Designing a minibinder against succinate dehydrogenase assembly factor 2

The binder covers a patch of helices and loops on mitochondrial succinate dehydrogenase assembly factor 2, where aromatic and aliphatic side chains lie beside glutamates and lysines.

The target sequence: MPENGPNPYIERPNEGITEKRARLLYQSRKRGMSENGLILSTFAAKYLSSFDKDQLVLYDKLINIPSNDWDLFYWATGVKETPSEFQNEIMELLKKHVKNEAKETRYRQPDLY

The starting binder, 70 residues in three helices: GPSPEEMERMMKRAISNYIENAESRDSLEFISSLFSRMMEHPRREGILSPEQVERLKKHMEELRKRREQQ

Predicted complex (target, then binder):
């Protein structure tokens, strides 16, 4: 797994698209914070299977370059301005995902309403 | 980066927008938990003062109570 922190993006040798997708899914599920981990794990479950190689690289950079996972959520919620290097389609999907999760929570499904 | 005052304003605005758009009690609880963690994260020291955090928590609780009465 890549190290956390503000390191330059370093492409992993011998990592094909299938391995990259699996690694990013794993990393998304291991982010450790209760609400943040749920957001990233559900985002990955929803979108990663449909991402092409360029989209996977953008996501890889988004979750592995920032030194603090909380910055992703400050940007996604609008508390901080998104840095220009992350102003891309993956960030827009994450913003939409966070808004949708915060607007309509499905945790009452066991009750079947 | 943003000043502590700008951070407080942006956080307050984000909290208001999210709480006003919530569609269920579960969503209000999720929002409260998320923003509380964002305010209390250890790396937040030096960005928001304890007084700013207290004001944001009070604002969030007041909005949550209003929404739960609707």
């Amino acid at each position: 797994m890549p190290e956390n922190g503000p390191n330059p993006y370093i492409e992993r040798p011998n990592e094909g698209i299938t391995e990259k997708r699996a690694r990013l899914l794993y990393q998304s599920r291991k982010r450790g914070m209760s609400e943040n981990g749920l957001i990233l794990s559900t985002f990955a479950a929803k979108y990663l299977s449909s991402f092409d190689k360029d989209q996977l690289v953008l996501y890889d950079k988004l979750i592995n370059i920032p030194s603090n996972d909380w910055d992703l959520f400050y940007w996604a919620t609008g508390v901080k301005e998104t840095p220009s290097e992350f102003q891309n389609e993956i960030m827009e999907l994450l913003k939409k995902h966070v808004k949708n999760e915060a607007k309509e929570t499905r945790y009452r499904q066991p009750d079947l309403y | 980066g943003p000043s502590p005052e700008e951070m407080e304003r942006m956080m307050k605005r984000a909290i208001s927008n999210y709480i006003e758009n919530a569609e269920s009690r579960d969503s209000l609880e999720f929002i409260s938990s998320l923003f509380s963690r964002m305010m209390e994260h250890p790396r937040r020291e030096g960005i928001l003062s304890p007084e700013q955090v207290e004001r944001l928590k009070k604002h969030m609780e007041e909005l949550r109570k209003r929404r739960e009465q609707q």

All structures and binding effects described here come from computational prediction, and none from experiment. Each step alters the current lead, the best design so far. Residues belong to the binder unless marked as the target's.

1. Q: In helix 2, D26 grazes target T105, Y107 and R108, while F30 and L34 rest on target E35 and I39, F30 also reaching target A102. What do D26→Y, F30→R and L34→I do?
A: The modelled interface deteriorates sharply, and no reliable binding arrangement emerges. Placing a charge against nonpolar surface at position 30 is a plausible cause, though the substitutions are not separated.

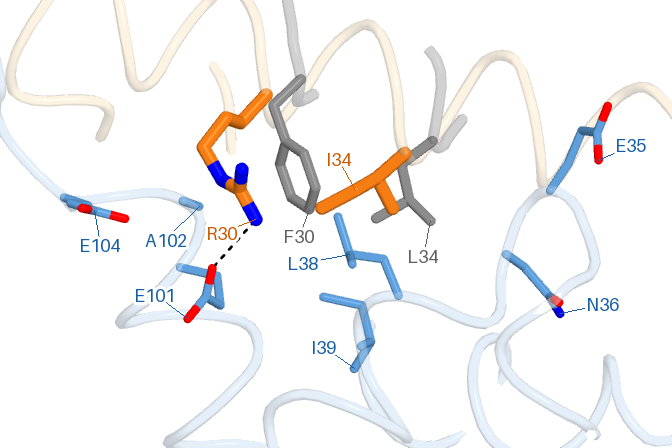
F30→R and L34→I, old side chains gray and new ones orange, with target E35, I39 and A102 in blue. The close-ups each come from a single predicted structure, whose polar contacts are dashed; the description keeps to bonds found in a majority of the models.

2. Q: In helix 1, M10 contacts target V79, Y18 lies on target T77, V98 and A102, and N21 brushes target K103; R43 in helix 2 has no lasting partner. How do M10→I, Y18→E, N21→D and R43→Q fare?
A: They are predicted to weaken binding greatly. The binder cannot be placed with confidence, perhaps because a carboxylate poorly replaces an aromatic ring on nonpolar surface.

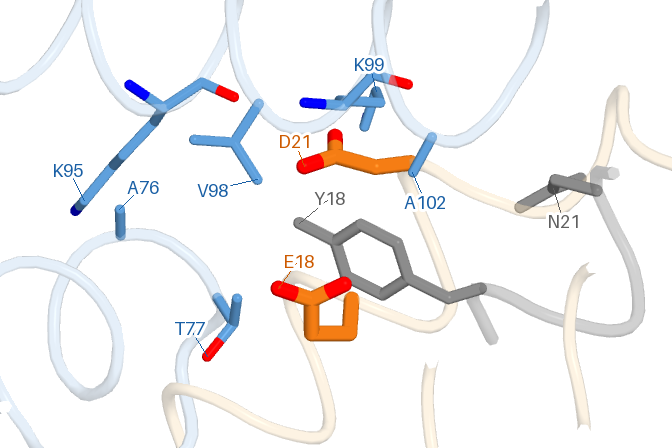
Y18→E and N21→D overlaid on the earlier pose, near target T77, V98 and A102.

3. Q: L34 sits against target E35 and I39. Does L34→V alone matter?
A: The predicted effect is negative. Valine keeps target I39, but target E35 loses its contacts with positions 34 and 30 and its salt bridge with R37. The shorter side chain probably lacks the reach.

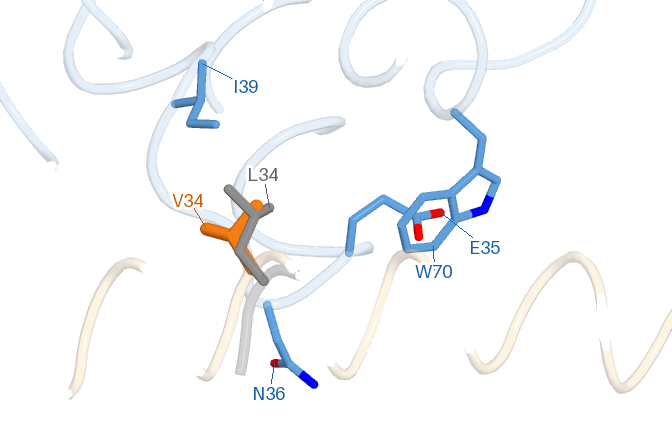
L34→V beside target E35, I39 and W70.

4. Q: Y18 and F30 flank target A102; in helix 2, R37 pairs with target E35 and leans on target W70, while R44 has no stable contact. What follows from Y18→Q, F30→L, R37→I and R44→L?
A: The set is computed to be highly unfavorable, leaving no trustworthy pose. Removing both aromatic rings may be responsible.

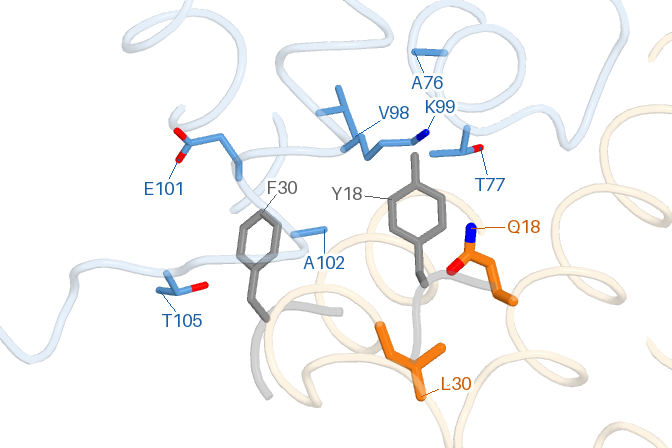
F30→L and Y18→Q overlaid on the earlier pose, near target T77, V98 and A102.

5. Q: P2, in the N-terminal loop, makes no regular contact with the target. What about P2→M?
A: The modelled interface improves, and this becomes the current lead. M2 lies against target K80 and M11 gains target Y74, although M7 leaves target V79. Flexible methionine likely suits the hydrocarbon stem of the lysine.

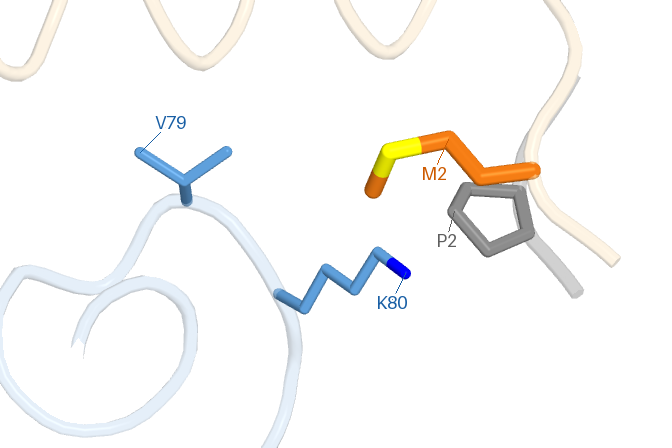
P2→M with target V79 and K80.

6. Q: A22, in the loop after helix 1, only skims target A102 and K103. What does A22→G do?
A: It is predicted to weaken binding. Despite new contacts for F30 and R37, Y18 loses target V98 and A102, and E23 loses its backbone hydrogen bond to target K103. Glycine may loosen the loop that positions them.

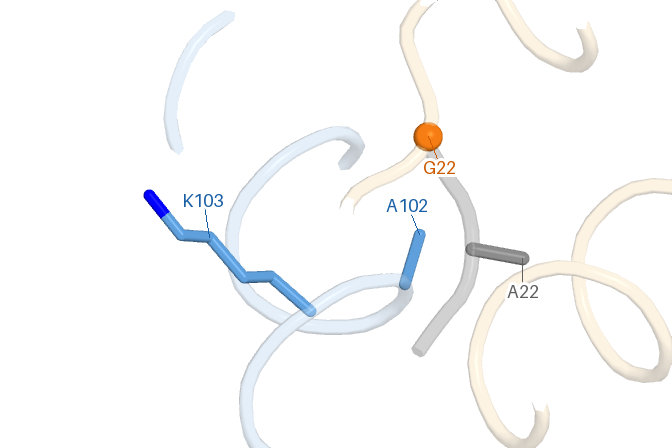
A22→G near target A102 and K103.

7. Q: In the current lead, S27 hydrogen-bonds to the backbone of target K103, R37 just grazes target S34, E35 and W70, and D26 and helix 3's K67 lack firm partners. How do D26→G, S27→G, R37→G and R67→K turn out?
A: The predicted effect is positive, and all four are carried forward. The glycines touch the target only lightly, F30 trades target E35 for target E101, and S33 releases target E35. Smaller residues may let helix 2 settle better, but none can be credited alone.

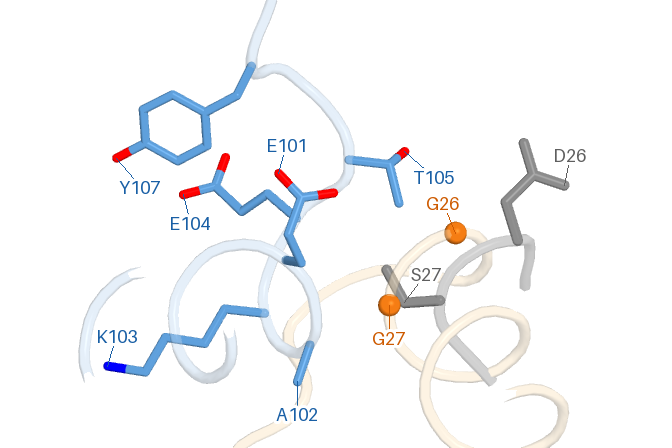
S27→G and D26→G near target A102, K103 and T105.

8. Q: K65 in helix 3 has no consistent target contact. What comes of K65→R?
A: Predicted binding is essentially unchanged, so the current lead stays. M7 picks up target Y74, but the arginine keeps the same charge and remains off the interface.

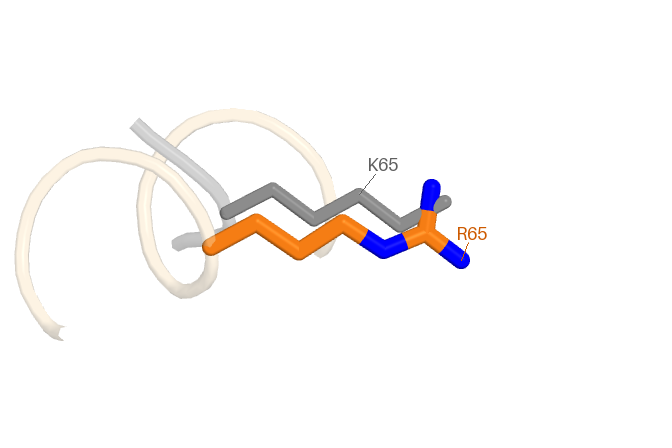
K65→R, with no target residue close enough to draw.

9. Q: S32 and M39 in helix 2 and I47 in the following loop have no lasting target partners. What do S32→V, M39→I and I47→E bring?
A: The computed effect is about neutral, and they are not kept. E47 forms a salt bridge with target K80, and M7 meets target V79 and K80. Competition from water may leave that ion pair worth little.

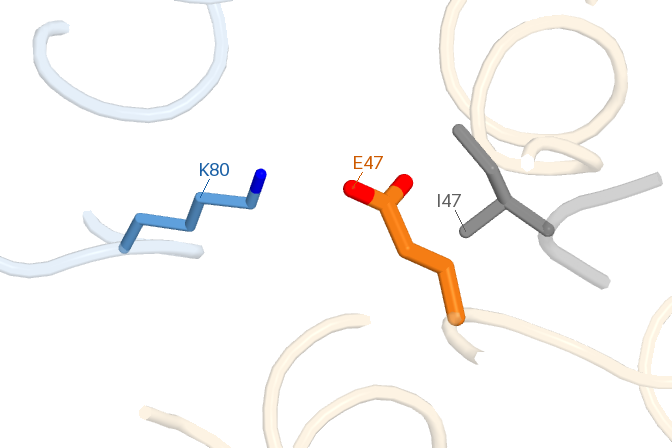
I47→E with target K80.

10. Q: Q69, at the end of helix 3, does not engage the target steadily. Does Q69→A register?
A: The modelled interface is about as good as before, and the current lead stands. M7 gains target Y74, while the alanine finds no partner.

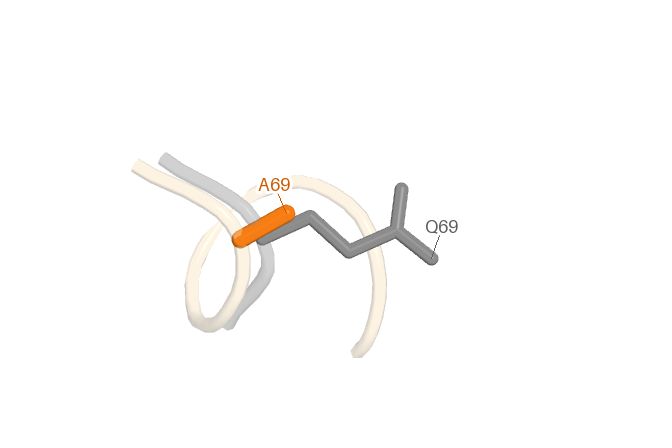
Q69→A, with no target residue within drawing range.

11. Q: M11 in helix 1 contacts target Y74 and V79; in helix 2, I31 contacts target A102 and S33 brushes target E35 and N36. What happens with M11→V, I31→F and S33→V?
A: The predicted effect is strongly negative. V11 retains only target V79, and F31 loses target A102. F30 slips from target I39 to target L38, and M38 loses its backbone hydrogen bond to target Y74. The altered shapes seem to disturb the hydrophobic fit.

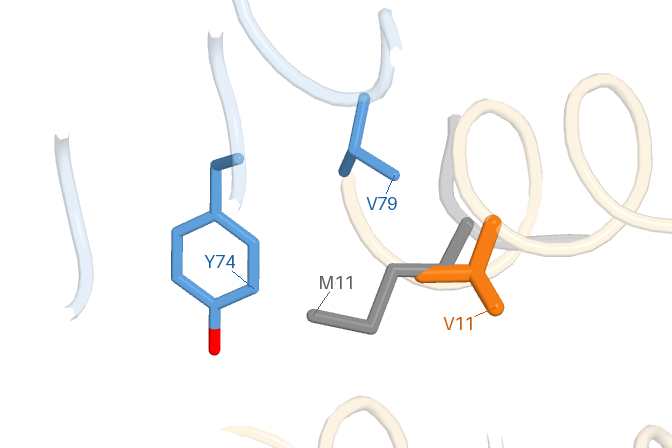
M11→V with target Y74 and V79.

12. Q: P42 in helix 2 lightly touches target Y74, and K57 and M60 in helix 3 lie off the interface. What of P42→A, K57→R and M60→L?
A: Together they are predicted to strengthen binding, and they join the current lead. Their own contacts hardly change, but H41 now rests against target Y74 and hydrogen-bonds to it, while M11 lets it go. Removing proline may relax the helix around H41, though that substitution is not tested alone.

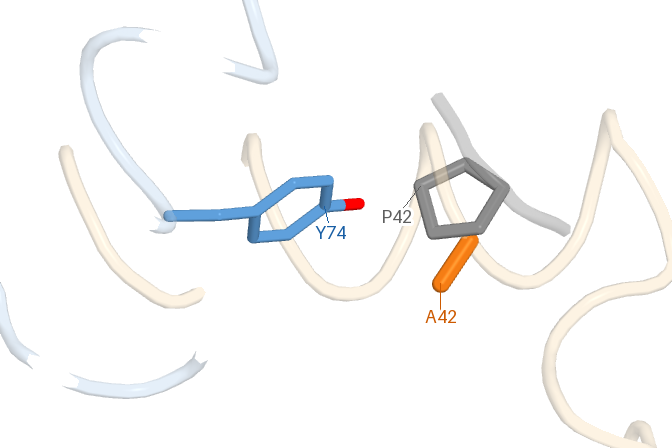
P42→A beside target Y74.

13. Q: S32 still has no regular partner on the target. What does S32→V do by itself?
A: It makes no appreciable difference to predicted binding and is left out. M7 meets target V79 and K80, but the valine stays clear of the interface.

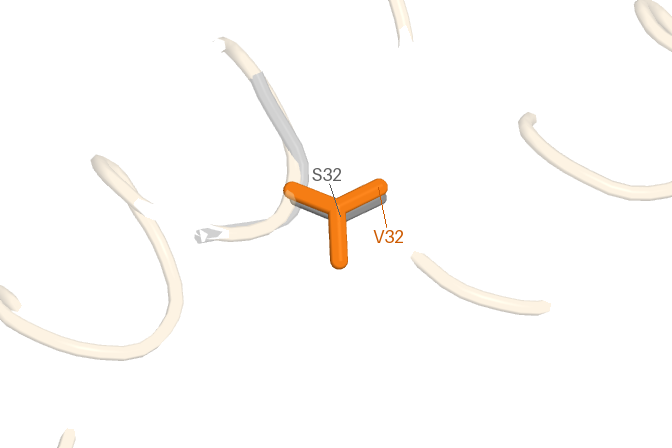
S32→V, with no target residue near enough to show.

14. Q: Y18 covers target T77, V98 and A102. How does Y18→W compare?
A: The two are computed to be roughly equivalent, so tyrosine remains. Tryptophan keeps those contacts, adds target K99 and hydrogen-bonds to the backbone of target T77, while M10 loses target V79. Either aromatic ring apparently serves.

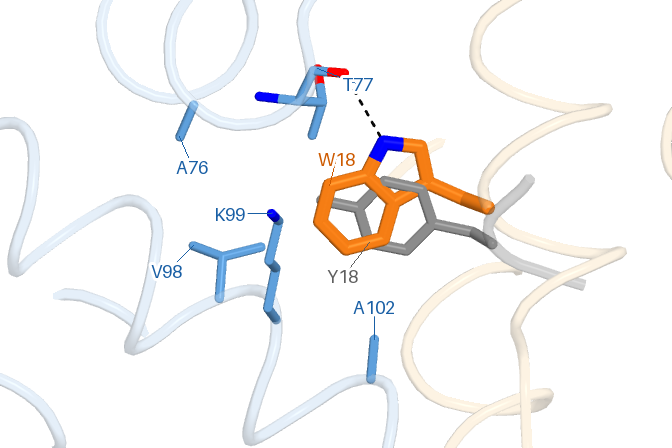
Y18→W among target T77, V98, K99 and A102.

15. Q: M11 rests on target V79, G27 skims target E101, A102 and E104, and G37 skims target E35 and W70. What do M11→F, G27→I and G37→V yield?
A: The modelled interface deteriorates severely. The new side chains reach target Y74, A102 and W70 respectively, yet Y18 and I31 lose target A102, and L34 loses target F73. Added bulk probably props the surfaces apart.

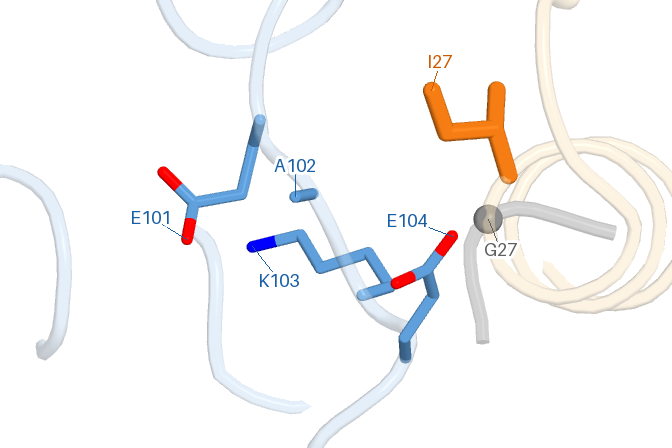
G27→I near target E101, A102, K103 and E104.

16. Q: Y18 lies on target T77, V98 and A102, while N21 grazes target K103 and loop residue E23 leans on it. What results from Y18→E, N21→E and E23→Q?
A: The combination is computed to be very unfavorable. Both new glutamates form salt bridges with target K99, and Q23 keeps target K103, but the tyrosine's contacts vanish and F30 loses target V98. Ion pairs seem a poor exchange for aromatic packing here.

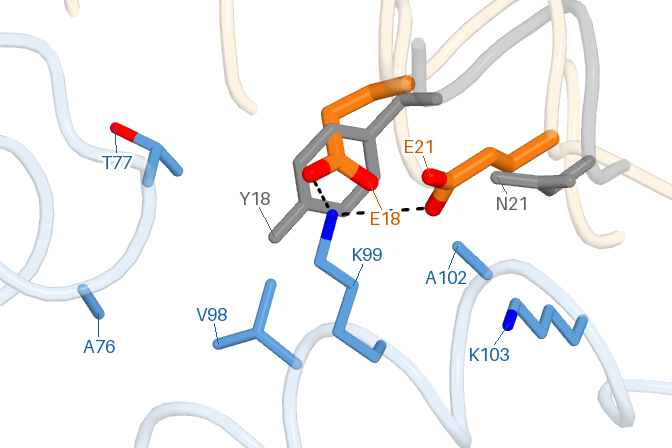
Y18→E and N21→E near target T77, V98, K99 and K103.

The best design comes from step 12 and carries P2→M, D26→G, S27→G, R37→G, P42→A, K57→R, M60→L and R67→K. Its interface is confidently modelled and is predicted to be far better than the starting one.

Its sequence: GMSPEEMERMMKRAISNYIENAESRGGLEFISSLFSGMMEHARREGILSPEQVERLRKHLEELRKRKEQQ

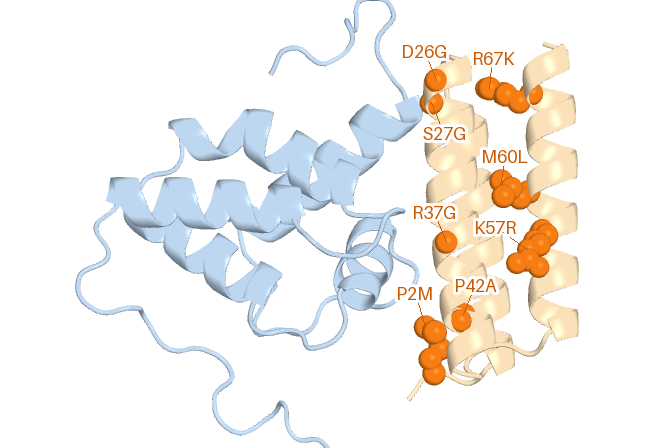
The final complex, target pale blue and binder pale orange, with side chains that differ from the start as orange spheres.

The predictions favor a mostly hydrophobic, closely fitted face. Helix 1 supplies methionines at 10 and 11 for target V79 and an aromatic ring at 18 over target T77, V98 and A102, while E23 in the loop rests on target K103. In helix 2, F30 spans target I39, V98, E101 and A102, I31 meets target A102, L34 reaches target I39 and F73, and F35 covers target T77. M38 nestles among target W70, F73, Y74 and V79, and H41 adds hydrogen bonds to target N68 and Y74.

The predictions also favor methionine at 2, alanine over glycine at 22 and leucine over valine at 34. On the weaker evidence of grouped substitutions, they prefer small residues at 26, 27 and 37 and alanine at 42, and they argue against glutamate or glutamine at 18, arginine at 30 and extra bulk at 31. New salt bridges bring no computed gain in these designs and do not appear to make up for lost nonpolar packing.